# Mutating a minibinder against a DUF4384 domain protein

The target was a DUF4384 domain-containing protein from a Gemmatimonadales bacterium.

Target sequence: MWIARRIALGLMLIGTLGLGLACSDEDNPDERTEDTLDALRIRADAPPLEVTDTSFYAVRGQDREARIYFTDGAGGRGTLFVLLRVPGNSLVARPDGTPVAEGDSVLITVRAIDPTRVIADIQPNGLQFDPAAPAQLLLHYDEVDPDFDGDGDVDAADTAIEEQLTIWRQEDPGELFVRLPSVVNAALKGVQTSLSGFSRYAISY

Starting minibinder sequence: QEELEEEFFELATYFTRAFLARDGYRGDEEARRAFDEAMAAGDYDRAYEIFLRYPDQLSLEMFSSFATAYLEQKRRQ

This is the structural model for those sequences.
Amino acid sequence: MWIARRIALGLMLIGTLGLGLACSDEDNPDERTEDTLDALRIRADAPPLEVTDTSFYAVRGQDREARIYFTDGAGGRGTLFVLLRVPGNSLVARPDGTPVAEGDSVLITVRAIDPTRVIADIQPNGLQFDPAAPAQLLLHYDEVDPDFDGDGDVDAADTAIEEQLTIWRQEDPGELFVRLPSVVNAALKGVQTSLSGFSRYAISY
Amino acid sequence: QEELEEEFFELATYFTRAFLARDGYRGDEEARRAFDEAMAAGDYDRAYEIFLRYPDQLSLEMFSSFATAYLEQKRRQ
Repeated sequence: MWIARRIALGLMLIGTLGLGLACSDEDNPDERTEDTLDALRIRADAPPLEVTDTSFYAVRGQDREARIYFTDGAGGRGTLFVLLRVPGNSLVARPDGTPVAEGDSVLITVRAIDPTRVIADIQPNGLQFDPAAPAQLLLHYDEVDPDFDGDGDVDAADTAIEEQLTIWRQEDPGELFVRLPSVVNAALKGVQTSLSGFSRYAISY
Repeated sequence: QEELEEEFFELATYFTRAFLARDGYRGDEEARRAFDEAMAAGDYDRAYEIFLRYPDQLSLEMFSSFATAYLEQKRRQ
């Protein structure tokens, strides 16, 4: 039902890709269902996150950011999980269309919504950004099980998968995940993309 | 180390933003060949210069490969 109501958005995307293409959600490698997206698995012995939720005010005219870290398992700070950075010139309008004037602020929430997967939920949905000044999302996979494909071995297939990691975006619960243009840095264990809006994001291949 | 990681965050920001704005990748064969030659030689300073000079000529995948190799090299030094 939810997916059926969003087919119109998929048709608009098809229009931008060119006329005459027979586009199907089942065959599009850049779209996945919740059931088929194999988001990276956080290893079972990973230390807990310091917090699963954080909030901050994005302010028109000021650069702002939020971070969530893992603990190190010994009472200290561990690896970075998520970094969200919102440039001061990003915010244009609230979800209801109310403009964000210089010095105005919007409360942004970042949540780790599944303790076993690299999935983050960033709200509010429908916040409008200047397309020339997108936000930046960096998701880390330091605490991920390096057996990306779940075959029981860490091998050359997993190295190839690591090179193809991207961030995927789900607009609303139950909708398709759409692959975003992403940069992976395997030395840093991070995947980064630009955001033109807020929703749910996962690392997958 | 932190300065290098912030540098790559800012570069990734620049390139993902260019790609998101459509056509942030134009596919210049000469720039691709020069980049591939620099990467094969391990000349990451030159690969970096190619990205800075031709930000819309290379793919995000090529940048990802560069970023990984460059950071690994710098960490070992």

The structures and the effects of each mutation were inferred from computer predictions, not measured.

1. The mutation p.Phe19Gln, in helix 1 of the binder, was predicted to diminish binding sharply relative to the starting design. Phe19 had only grazed the target's Pro181, and the glutamine packed against that proline more fully. However, the binder shifted on the target, and two contacts on its helix 4 disappeared: the packing of Ser64 on target Val184, and the hydrogen bond from Thr68 to the backbone of target Ala186. The phenylalanine may therefore have mattered more for holding the binder in shape than for touching the target. The starting design remained the running best.

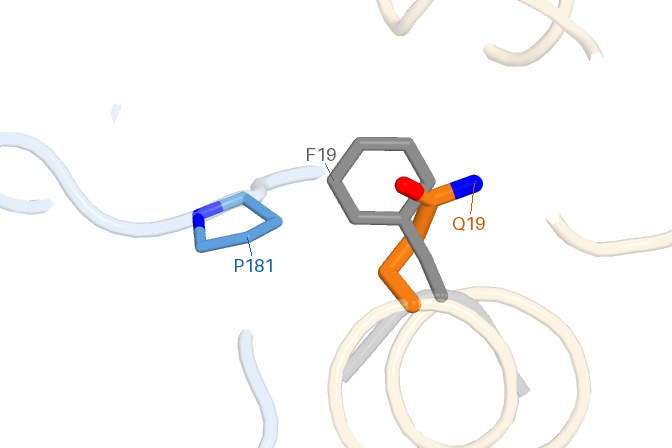
The p.Phe19Gln site beside target Pro181, with the old side chain in gray, the new one in orange and the target in blue. Only one of the repeated predictions is pictured each time, with dashes for its possible hydrogen bonds; a bond that most other predictions lack is treated as absent in the text.

2. Also in helix 1, p.Phe9Asn was expected to hurt binding. The binder's Phe9 had lain across the target's strands, touching Leu83, Arg85, Gln136, Leu138 and Gln192, while its backbone formed a hydrogen bond to Gln192. Asparagine made a hydrogen bond to Gln192 but kept none of the packing. A small polar side chain probably could not replace a broad ring on this surface, where leucines and the carbon stems of longer residues offered a nonpolar resting place. The mutation was dropped.

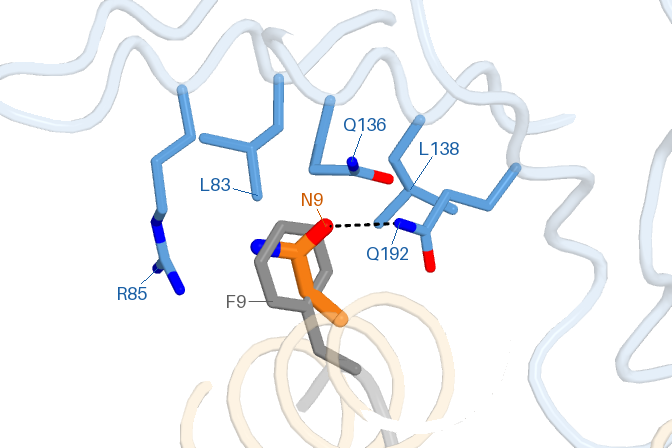
A close view of p.Phe9Asn with target residues Leu83, Arg85, Gln136, Leu138 and Gln192.

3. With p.Ser64Phe, in helix 4, predicted binding diminished greatly. The binder's Ser64 had sat against target Val184 and formed a hydrogen bond to its backbone. Phenylalanine has no hydroxyl for that bond and needs much more room, so it plausibly kept the helix from approaching the strand. This design could not be placed on the target with confidence, which left its new contacts unknown. Serine was retained.

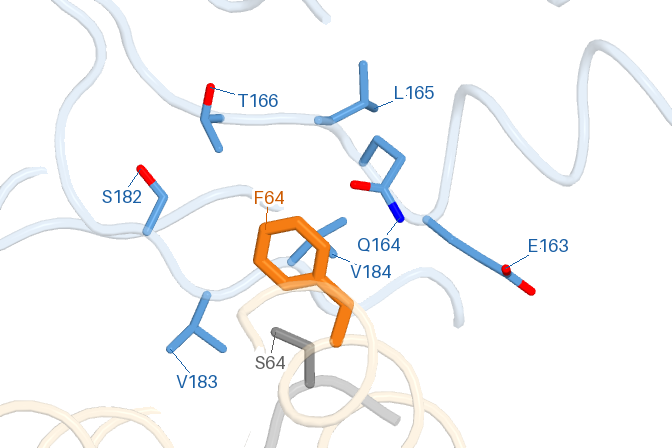
The p.Ser64Phe variant laid onto the earlier design's pose, with target residues Glu163 to Thr166 and Ser182 to Val184.

4. One position earlier, p.Phe63His was expected to hurt binding badly. In the running best, Phe63 rested on the target's Val183, a nonpolar side chain projecting from a strand. No reliable arrangement of the complex emerged with histidine. Although histidine is also a flat ring, it is smaller and considerably more polar, which suggested that this position needed hydrophobic character as well as a ring shape. The running best kept Phe63.

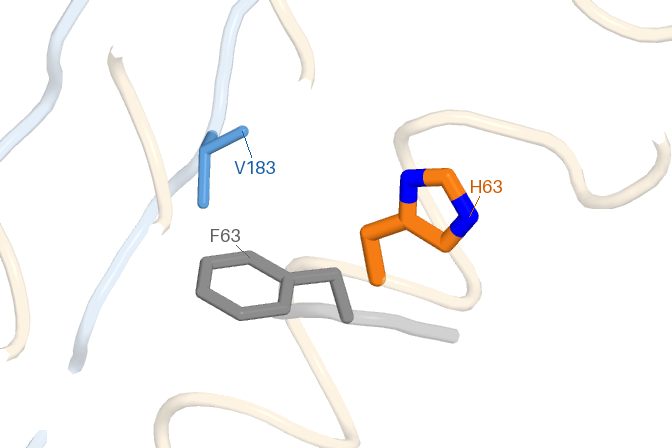
The p.Phe63His mutation shown with target Val183.

5. Farther along helix 4, p.Leu71Gln was predicted to diminish binding by a wide margin. The binder's Leu71 had packed against Ala187 and Leu188 in a target loop. Glutamine still reached Leu188 but lost Ala187. That modest change in contacts did not by itself explain so large an effect; a likely contributor was the cost of putting an amide, which prefers water or hydrogen-bond partners, against nonpolar side chains. Leucine stayed.

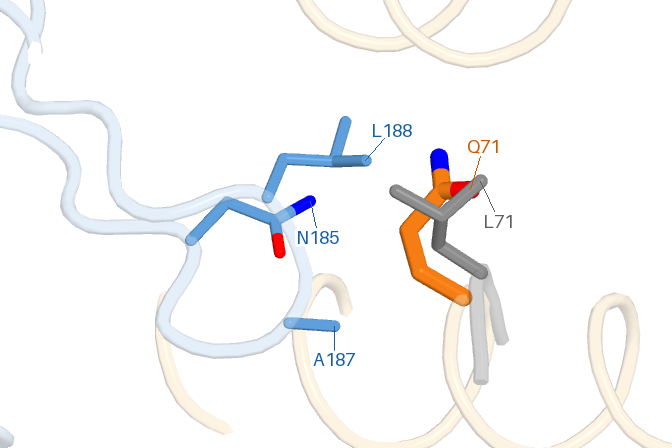
The p.Leu71Gln site with target residues Asn185, Ala187 and Leu188.

6. The design carrying p.Leu60Arg was expected to bind far more weakly than the running best. Leu60, on binder helix 4, had made a nonpolar contact with the ring of target Pro181. Arginine put a long, charged side chain in its place, and the position of the binder became uncertain. A charge was probably a poor match for that small hydrophobic patch, though there were no dependable new contacts to confirm it. The mutation was not carried forward.

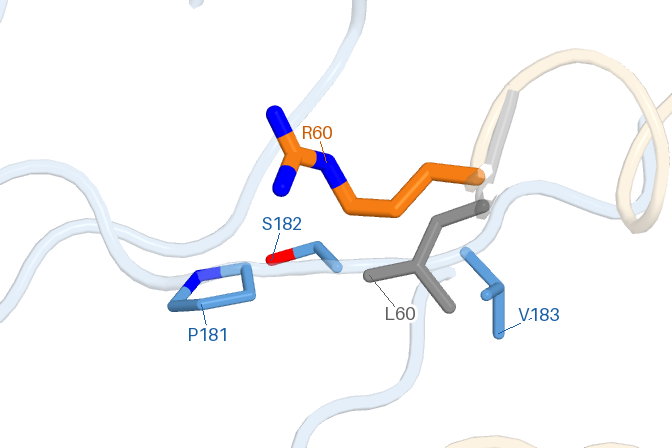
A close view of p.Leu60Arg with target Pro181, Ser182 and Val183.

7. Back in helix 1, p.Phe9Arg was predicted to diminish binding severely. It removed the ring that had covered the target patch around Leu83 and Leu138, and no trustworthy bound structure was obtained. The new positive charge may also have been repelled by the target's Arg85, one of the ring's former partners. Together with the asparagine result, this pointed to a need for a large nonpolar side chain at binder position 9, where phenylalanine remained.

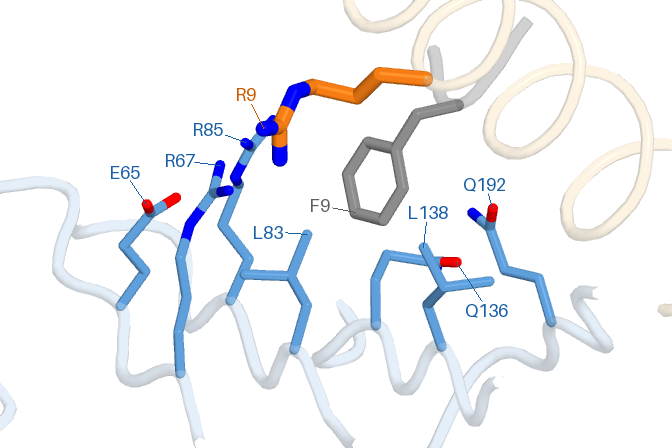
The p.Phe9Arg variant superimposed on the earlier design's pose, with target residues including Arg67, Leu83, Arg85, Leu138 and Gln192.

8. A helical turn away, p.Thr13His was expected to hurt binding. The binder's Thr13 had packed against target Gln136 and formed a hydrogen bond to Gln192. Histidine kept Gln136, reached target Pro134 and bonded to target Ser194 through both its side chain and its backbone, but gave up the bond to Gln192. The binder also shifted, with its Glu10 gaining a salt bridge to target Arg85 and its Thr16 meeting target Ser182. These additions apparently did not make up for the original fit of the compact threonine, a reminder that more contacts need not mean a better interface. The running best was unchanged.

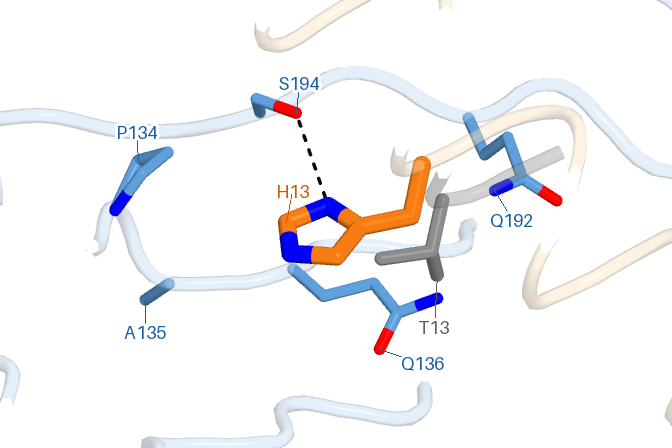
The p.Thr13His site among target residues Pro134, Ala135, Gln136, Gln192 and Ser194.

9. The charge reversal p.Glu72Lys, in helix 4, was predicted to leave binding about the same. The binder's Glu72 had leaned on target Ala187, and lysine did likewise. Both side chains have a carbon stem ending in a charged group, and neither formed a salt bridge with the target here, so the sign of the charge seemed to matter little. With no clear gain, Glu72 was kept.

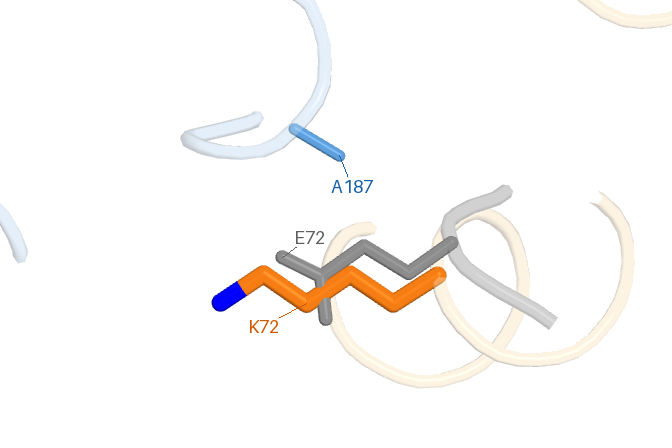
The p.Glu72Lys mutation next to target Ala187.

10. Predicted binding diminished with p.Leu60His. Histidine exchanged the leucine's packing on target Pro181 for a hydrogen bond to the backbone of target Ser182. Farther down helix 4, the binder's Thr68 lost its bond to the backbone of target Ala186. The setback was milder than with arginine, but both replacements suggested that a nonpolar contact with the proline suited this position better than a polar group did. Leu60 stayed in the running best.

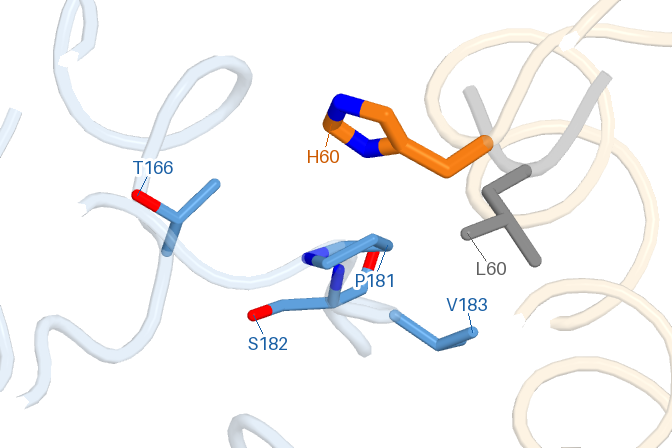
A close view of p.Leu60His with target Thr166, Pro181, Ser182 and Val183.

11. Adding a methyl group through p.Ser64Thr was expected to hurt binding. Threonine has a hydroxyl, yet it did not reproduce the serine's hydrogen bond to the backbone of target Val184, and it only brushed Val183 and Val184. The bond between binder Thr68 and target Ala186 was lost as well. As with phenylalanine at this position, the likely problem was space: even a small branch may have held helix 4 away from the strand. The mutation was set aside.

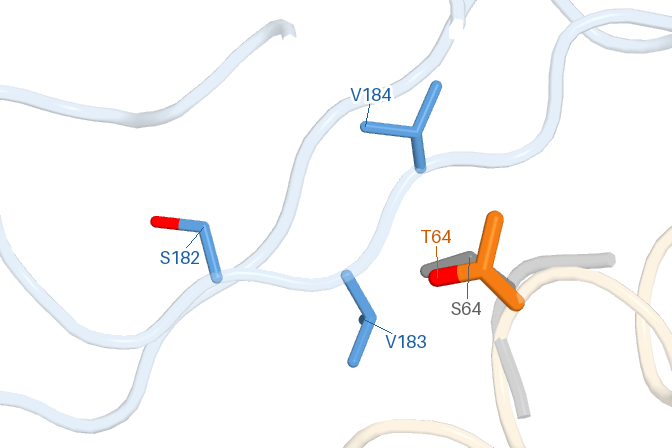
The p.Ser64Thr site alongside target Ser182, Val183 and Val184.

12. In helix 1, p.Arg17Ser was predicted to diminish binding. The binder's Arg17 had packed against target Pro134, with its backbone hydrogen-bonded to target Ser194. The much shorter serine made only glancing contact with target Gln136 and Ser194. On helix 4, Ser64 stopped packing against target Val184 and Thr68 lost its bond to target Ala186, so shortening a side chain on one helix appeared to loosen the other. Arginine was retained.

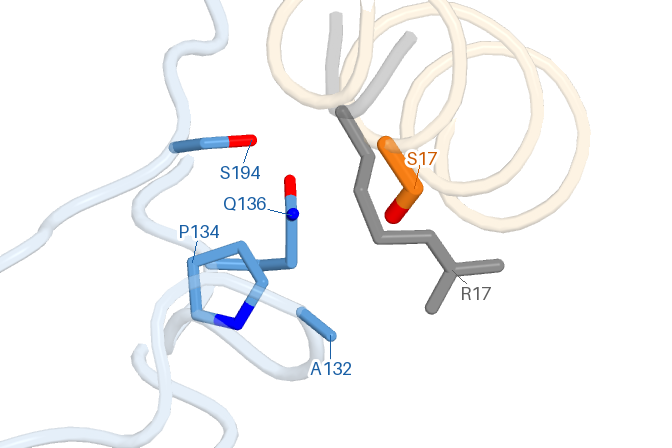
The p.Arg17Ser mutation with target residues Ala132, Pro134, Gln136 and Ser194.

13. The mutation p.Ala12Lys was expected to hurt binding a great deal. The methyl group of Ala12, on binder helix 1, had been tucked against the target's Val183 and Gln192. The lysine design gave no convincing bound arrangement. Most likely, a space that suited alanine could accommodate neither the length nor the charge of lysine. The starting design was still the running best.

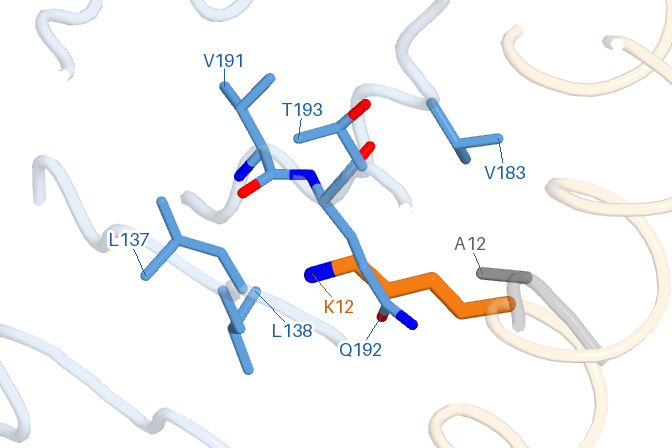
The p.Ala12Lys variant overlaid on the earlier design's pose, with target residues including Leu138, Val183, Gln192 and Thr193.

14. On the same face of helix 1, p.Thr16Ile was predicted to boost binding. The binder's Thr16 had packed against target Thr193 and formed a hydrogen bond to Ser194. Isoleucine gave up that bond, kept Thr193 and added packing against target Val183 and Gln192. The binder's Leu20 also gained contact with target Pro181. Isoleucine branches at the same carbon as threonine but is larger and nonpolar, so it probably filled the space beside Val183 well enough to outweigh the lost bond. This design became the running best.

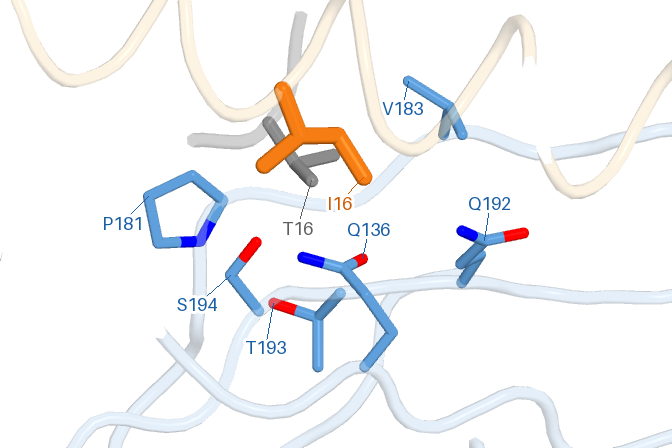
A close view of p.Thr16Ile with target Gln136, Pro181, Val183, Gln192, Thr193 and Ser194.

15. Added to the design carrying Ile16, p.Ala67Ser was expected to help binding. Ala67, on binder helix 4, had scarcely reached the target's Asn185, whereas Ser67 formed a hydrogen bond to it. That bond involved the binder's backbone, so the benefit could not simply be assigned to the new hydroxyl. Serine may have let this part of the helix settle more favorably beside the polar asparagine while adding little bulk. The mutation joined the running best.

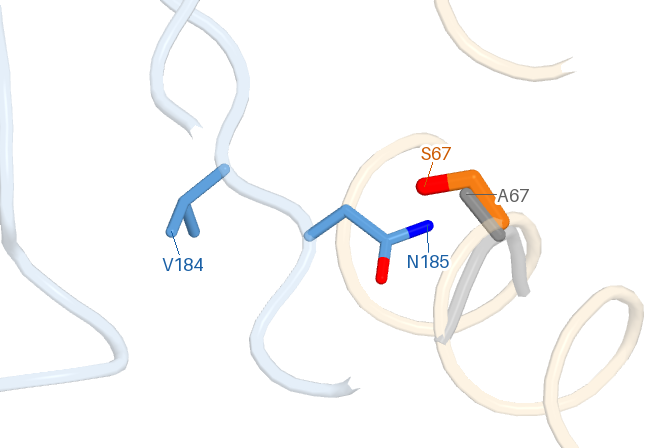
The p.Ala67Ser site beside target Val184 and Asn185.

The best design overall was p.Thr16Ile + p.Ala67Ser. Together, these mutations were predicted to boost binding greatly over the starting design, and the interface was modelled with confidence.

Final minibinder sequence: QEELEEEFFELATYFIRAFLARDGYRGDEEARRAFDEAMAAGDYDRAYEIFLRYPDQLSLEMFSSFSTAYLEQKRRQ

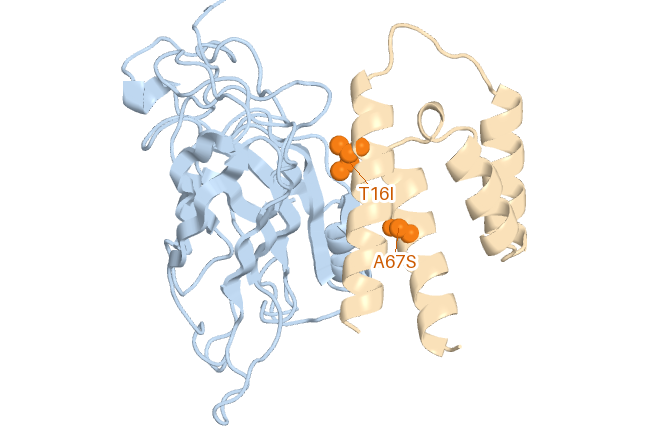
The whole final complex, with the target in pale blue, the binder in pale orange and the side chains changed by p.Thr16Ile + p.Ala67Ser as orange spheres.

Against this target, the predictions favored a binder with two closely fitted helices. On helix 1, they favored a large hydrophobic residue at position 9, where phenylalanine covered the target patch around Leu83 and Leu138. Beside it, they preferred a small Ala12, a compact Thr13 bonded to target Gln192, and a branched, nonpolar Ile16 reaching target Val183. Arg17 and Phe19 each fared better than the one replacement tried, although neither was a main contact in the final complex. The binder's Glu5, Glu6 and Glu10 formed salt bridges with target Arg67 or Arg85 there, but their contribution was not tested.

On helix 4, the predictions favored hydrophobic side chains at positions 60, 63 and 71, facing the target's Pro181, Val183 and Leu188, respectively. Between them, serines suited positions 64 and 67, where the helix formed hydrogen bonds to target Val184 and Asn185. The bond from binder Thr68 to the backbone of target Ala186 also looked worth preserving, since several poorer designs lost it, while position 72 tolerated either charge. The changes to avoid, by these predictions, were polar or charged replacements for the hydrophobic residues, added bulk at positions 12 and 64, and new hydrogen bonds gained at the expense of the existing fit.